Q: A tyrosine, with its broad ring and polar tip, stands out at this largely helical site on the target, a HEPN domain-containing protein from the Bacteroidota/Chlorobiota group. The binder is a nanobody, numbered sequentially along its chain.

Target sequence: MNEQTRMDYIKYRFEKAYESLNDAKLLAQNKRWNSCVNRLYYAAFYSVIALLLTDNYDGLTHDGTRSQFNLKYIKDGKIDKEFGKLYSKLFDWRQKGDYGDLFDFTEEQVSPLINPTEKLLIEIQKRIIISTEE

Starting binder: QVQLQESGGGLVQPGGSLRLSCAASGFTSTIIIMRWYRQAPGEEREFVAFIDVDSGSTNYADSVKGRFTISRDNGKNTLYLQMNSLKPEDTAVYFCVAYLVGFYKSWGQGTQVTVSS

How do the two meet?

A: The binder's CDR3 lies against that tyrosine, the target's Tyr18, and nearby Phe14. All three CDRs touch the target's stretch from Ile122 to Glu133. Every structure and outcome here is a computed prediction, with no measured affinity behind it.

Q: Would mutating the binder's Arg35 to Ser and Asp52 to Asn help or hurt the interaction?

A: Hurt, the prediction says. Arg35 in CDR1 hydrogen-bonds to the backbone of the target's Glu133, while the short serine makes no lasting contact. In CDR2, Asn52 trades a salt bridge with the target's Lys126 for a hydrogen bond. The binder's Asn59 gains a bond to the target's Glu134, but its Asp54 now sits near the like-charged Glu123. Either mutation could be responsible.

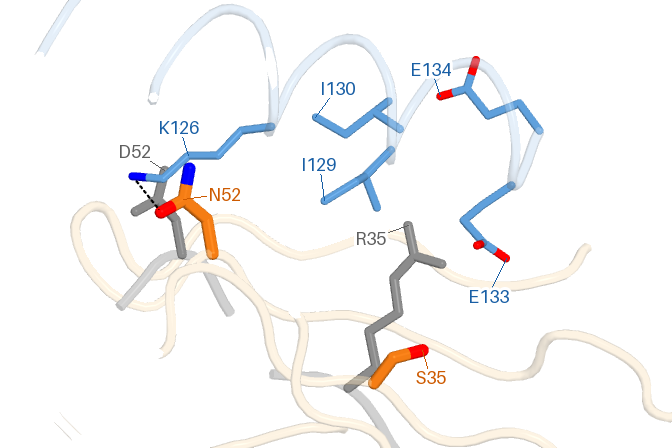
Asp52 to Asn and Arg35 to Ser near the target's Lys126 and Glu133, with old side chains gray, new ones orange and target residues blue. Dashes in these pictures mark polar contacts in a single prediction; the discussion ignores those that don't recur across predictions.

Q: Weaker or stronger: the binder with Gly102 to Ser?

A: Weaker, as modelled. This CDR3 position keeps its backbone hydrogen bond to the target's Gln125, but neighbouring Val101 loses its hold on the target's Tyr18 and Ile122. Glycine allows backbone shapes that other residues resist, so even a small side chain may shift the loop.

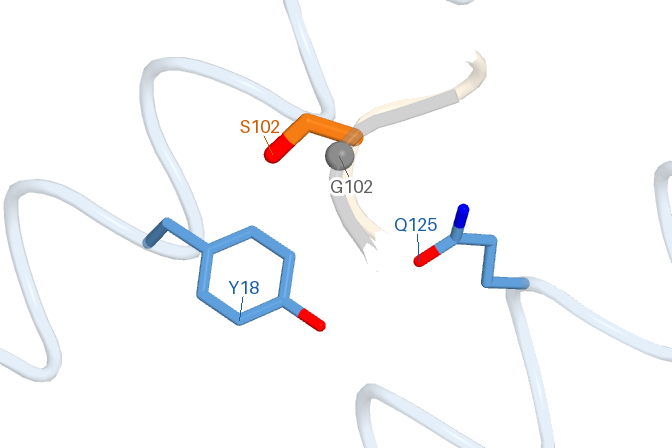
Gly102 to Ser, with the target's Tyr18 and Gln125.

Q: What would you expect from Val101 to Ile and Phe103 to Trp?

A: Expect roughly unchanged binding. In CDR3, Ile101 rests on the target's Tyr18 and Ile122, just as valine does. Trp103 keeps the target's Gln125 and Ile128 and exchanges Phe14 for Ile10 and Lys11. The starting binder remains the best design so far.

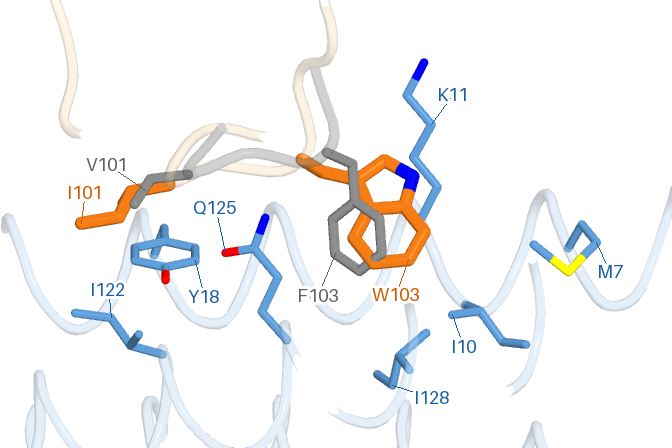
Phe103 to Trp and Val101 to Ile, with the target's Lys11, Tyr18, Ile122 and Gln125.

Q: Would Ile32 to Tyr and Asp52 to Gly help or hurt?

A: They are predicted to hurt badly, leaving no reliable binding arrangement. Ile32 in CDR1 normally nestles against the target's Ile122, Gln125 and Lys126, and Asp52 pairs with that lysine's charge. Tyrosine may be too bulky, and glycine cannot form the salt bridge, but the two effects cannot be separated.

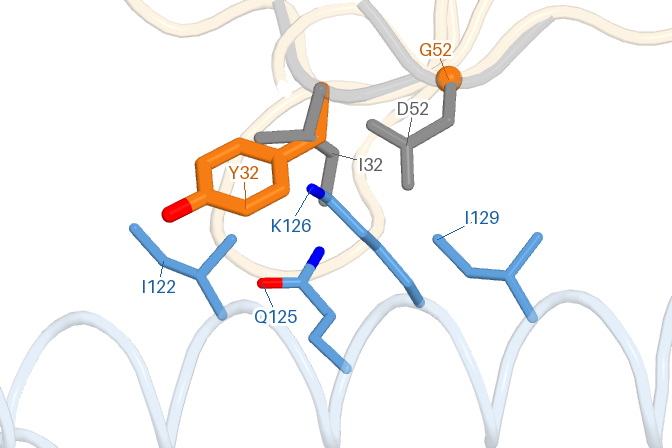
Ile32 to Tyr and Asp52 to Gly, laid onto the earlier design's pose beside the target's Ile122, Gln125 and Lys126.

Q: Weaker or stronger with Tyr104 to Lys?

A: Neither, by prediction. Both side chains lack a consistent target contact at this CDR3 position, which probably explains the indifference. Tyrosine stays.

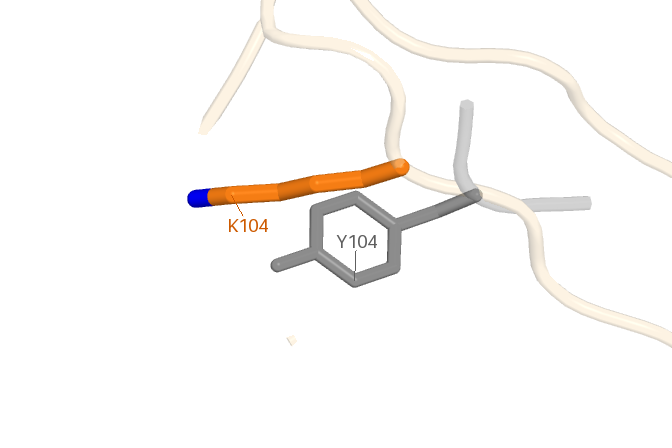
Tyr104 to Lys, with no target residue close enough to be drawn.

Q: What would you expect from Ile32 to Ala and Leu100 to Met?

A: Expect much weaker binding, with no convincing complex. Alanine lacks most of the greasy surface that Ile32 lays against the target's Ile122, Gln125 and Lys126. Leu100 in CDR3 bonds to Gln125 through its backbone, which methionine could also do. That casts suspicion on the alanine without isolating it.

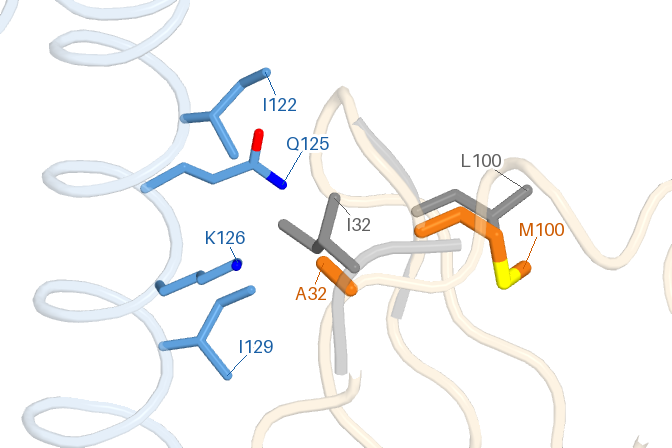
Ile32 to Ala and Leu100 to Met, with the target's Ile122, Gln125, Lys126 and Ile129.

Q: Would Arg35 to Met, Tyr99 to His, Val101 to Ile and Phe103 to Trp help or hurt?

A: Help, by a large predicted margin, and this mutant becomes the best design so far. Met35 leans against the target's Glu133 in place of arginine's hydrogen bond. His99 in CDR3 keeps tyrosine's contacts with the target's Ile129 and Glu133. Ile101 holds the same partners as valine, while Trp103 covers the target's Ile10, Lys11, Phe14, Gln125 and Ile128.

Elsewhere, the binder's Ile33 reaches the target's Ile130, and its Tyr37 and Asn59 gain hydrogen bonds to Glu133 and Glu134, respectively. Since the mutations at 101 and 103 are neutral as a pair, the gain seems to need Met35, His99 or both.

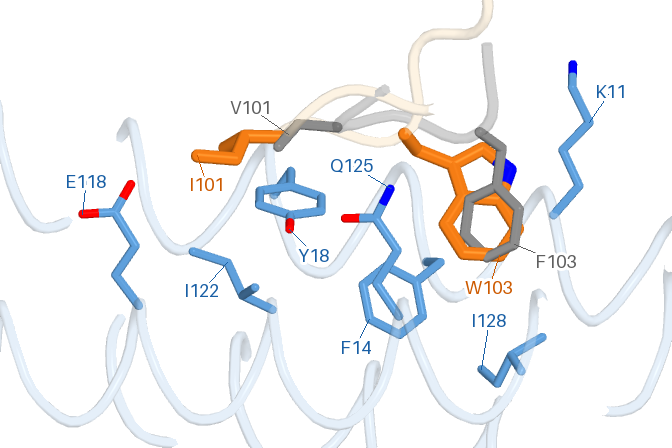
Phe103 to Trp and Val101 to Ile, with the target's Lys11, Phe14, Tyr18 and Ile122.

Q: Weaker or stronger: that design with Trp103 to Val?

A: Weaker, in the model. Valine gives up tryptophan's broad footprint and only grazes the target's Gln125, so it is probably too short for this spot. The binder's Tyr104 picks up the target's Lys11, but the new contacts of Ile33 and Asn59 disappear.

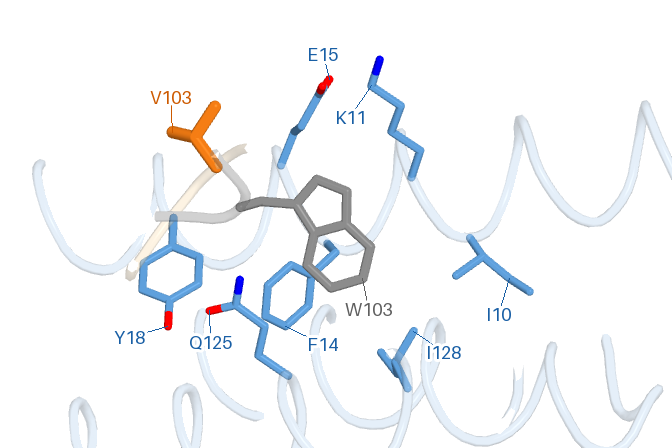
Trp103 to Val, with the target's Ile10, Lys11, Phe14 and Ile128.

Q: What would you expect from Asp54 to Gln and Gly102 to Trp?

A: Expect weaker binding, likely. Asp54 in CDR2 forms a salt bridge with the target's Lys126, which neutral glutamine merely brushes. Trp102 settles on the target's Tyr18, Glu19 and Asn22, where glycine makes little contact. The added surface may be outweighed by the lost charge pair, or may itself strain the loop.

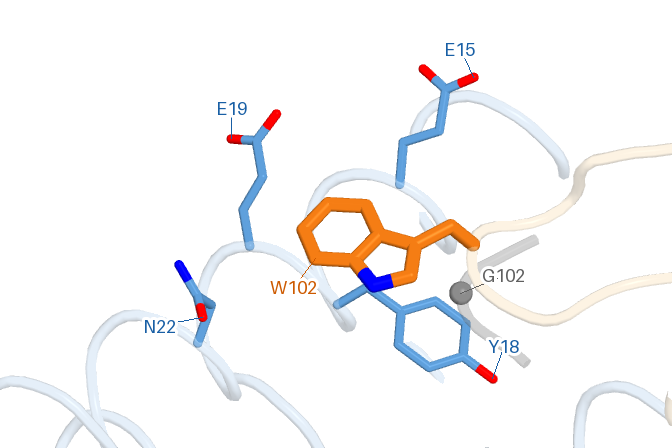
Gly102 to Trp, with the target's Tyr18, Glu19 and Asn22.

Q: Would His99 to Arg and Gly102 to Val help or hurt?

A: Hurt severely, with no dependable placement predicted. Arginine might seem a good partner for the target's Glu133, but it replaces a compact ring that also lies on Ile129. Valine restricts the backbone where glycine sits lightly by the target's Tyr18 and Gln125. Either could upset CDR3.

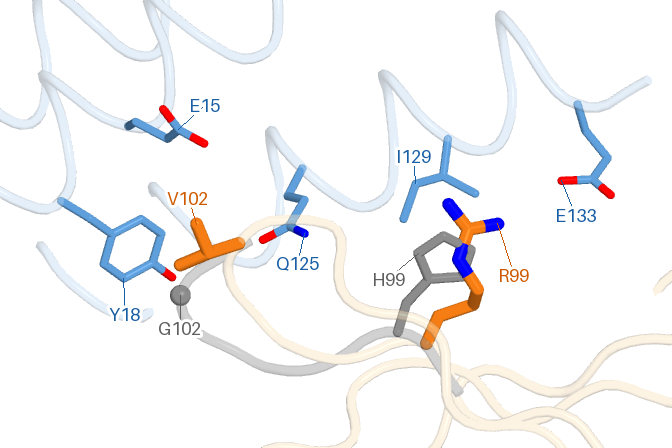
His99 to Arg and Gly102 to Val, with the target's Tyr18, Gln125, Ile129 and Glu133.

Q: Weaker or stronger with Ile32 to Asn, Met35 to Gln, His99 to Ile and Trp103 to Phe?

A: Far weaker, by prediction, and the complex is too uncertain to show new contacts. Polar side chains replace hydrophobic ones that face the target's Gln125, Lys126 and Glu133. Position 99 loses its ring, and the ring at 103 shrinks. This mutant alone cannot say which matters.

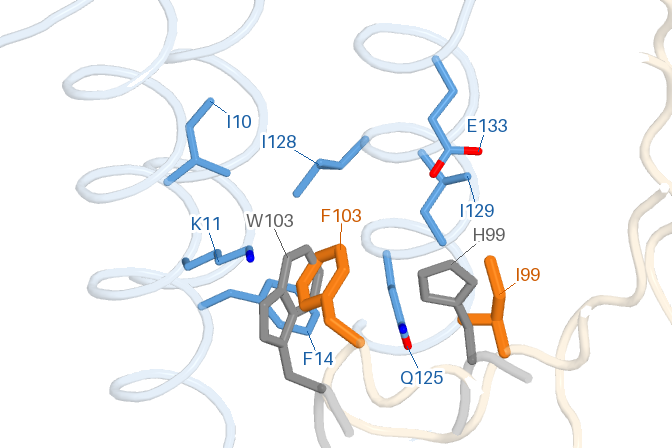
Trp103 to Phe and His99 to Ile, with the target's Phe14, Ile128, Ile129 and Glu133.

Q: What would you expect from Ile32 to His, Asp52 to Gln, His99 to Tyr and Gly102 to Ile?

A: Expect much weaker binding, again without a trustworthy structure. Tyr99 works in the starting binder, so the others are likelier suspects. They remove both the isoleucine and an acid from beside the target's Lys126, and put a branched residue in place of the loop's glycine.

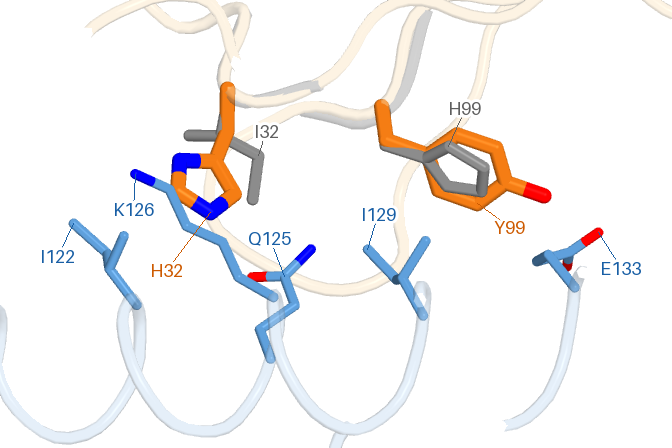
Ile32 to His and His99 to Tyr, laid onto the earlier design's pose beside the target's Lys126, Ile129 and Glu133.

Q: Would His99 to Ile alone help or hurt?

A: Hurt greatly, as computed. This mutation is enough to leave the binder with no credible position on the target. Histidine and tyrosine both lie against the target's Ile129 and Glu133, which suggests that a flat ring with a polar group fits better than a branched hydrocarbon.

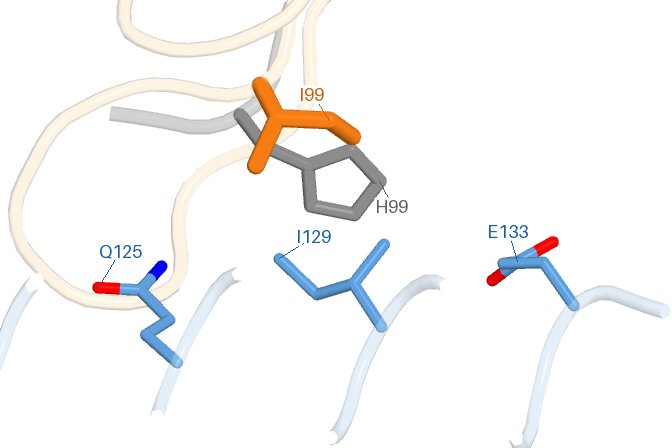
His99 to Ile, with the target's Gln125, Ile129 and Glu133.

Q: Weaker or stronger: the binder with Phe50 to His?

A: Stronger in the prediction, making this the best design so far. At this CDR2 position, histidine keeps phenylalanine's contact with the target's Ile130 and Glu134 and adds a hydrogen bond to Glu134. A polar ring seems well suited to a spot where grease meets charge. The binder's His99 also switches from resting on the target's Glu133 to hydrogen-bonding with it, while Met35 loses touch with that residue.

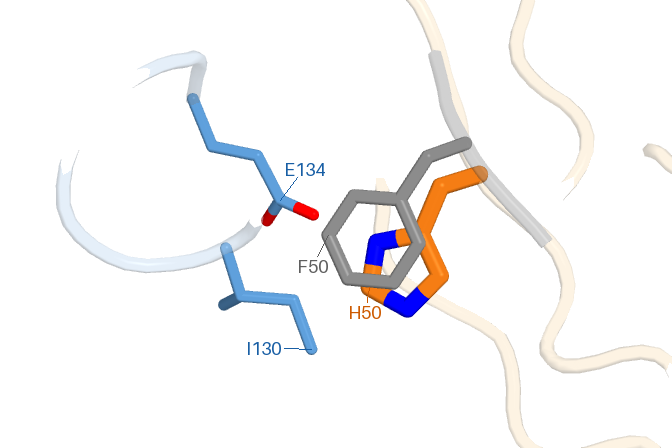
Phe50 to His, with the target's Ile130 and Glu134.

Q: What would you expect from His50 to Gln and Gly102 to Leu?

A: Expect far weaker binding. Gln50 loses the target's Glu134 and hardly reaches Ile130, so polarity without a ring may be insufficient. Leu102 meets the target's Tyr18, but the binder's Ile101 comes off it, and His99 loses its bond to the target's Glu133. Both mutations may contribute.

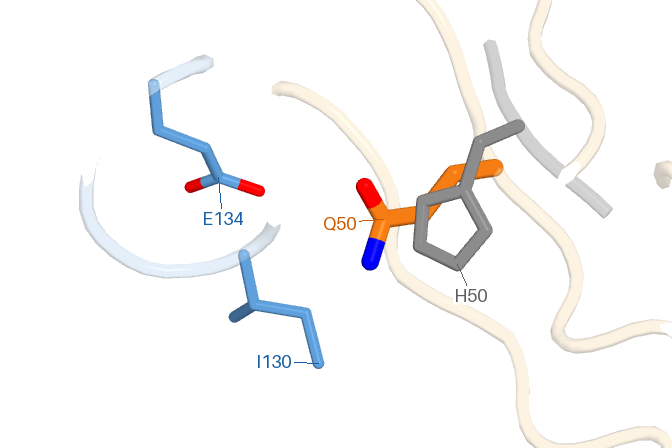
His50 to Gln, with the target's Ile130 and Glu134.

Q: Would Ile101 to Phe and Trp103 to Arg help or hurt?

A: Help, according to the model, and both are kept. Phe101 extends beyond the target's Tyr18 and Ile122 to Phe14, Leu21, Glu118 and Leu121, a mostly hydrophobic patch suited to an aromatic ring. Arg103 leaves tryptophan's partners and lies on Tyr18. The binder's Gly102 regains its backbone bond to the target's Gln125, and Ile32 reaches the target's Ile129. The wider coverage by Phe101 may make tryptophan dispensable, though neither mutation is tested alone.

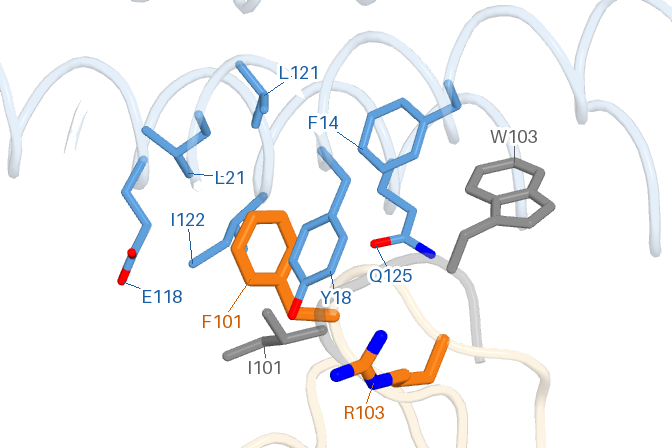
Ile101 to Phe and Trp103 to Arg, with the target's Phe14, Tyr18, Leu21, Leu121 and Ile122.

Q: Which design is best overall?

A: That one. It carries Met35, His50, His99, Phe101 and Arg103, its interface is modelled with confidence, and it is predicted to bind far better than the starting binder.

Final binder: QVQLQESGGGLVQPGGSLRLSCAASGFTSTIIIMMWYRQAPGEEREFVAHIDVDSGSTNYADSVKGRFTISRDNGKNTLYLQMNSLKPEDTAVYFCVAHLFGRYKSWGQGTQVTVSS

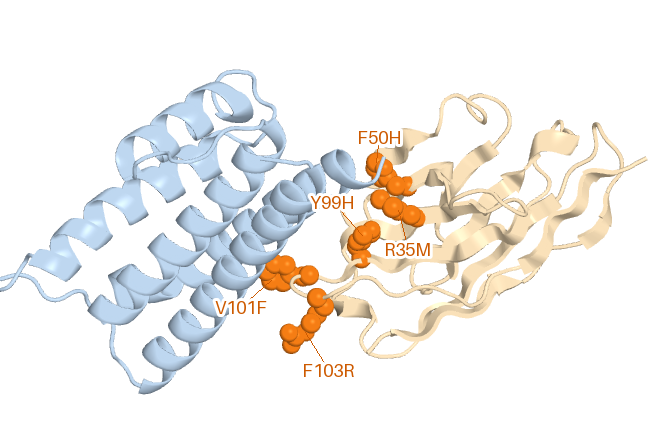
The whole final complex, with the target pale blue, the binder pale orange and side chains that differ from the start as orange spheres.

Q: What does this target want from a binder?

A: The predictions favor a large CDR3 aromatic against the target's Phe14, either Trp103 or Phe101 accompanied by Arg103. They favor Gly102, whose backbone joins that of Leu100 in bonding to the target's Gln125. Toward the target's Ile129, Ile130, Glu133 and Glu134, they favor polar rings at binder positions 50 and 99, supported by hydrogen bonds from Tyr37 and Asn59 and a salt bridge from Lys105.

Around the target's Lys126, they favor keeping hydrophobic Ile32 and acidic Asp52 and Asp54, although those are only ever changed alongside other mutations. The clearest things to avoid are isoleucine at 99, shrinking Trp103 to valine, and replacing Gly102, since every mutant that does so is predicted to bind more weakly.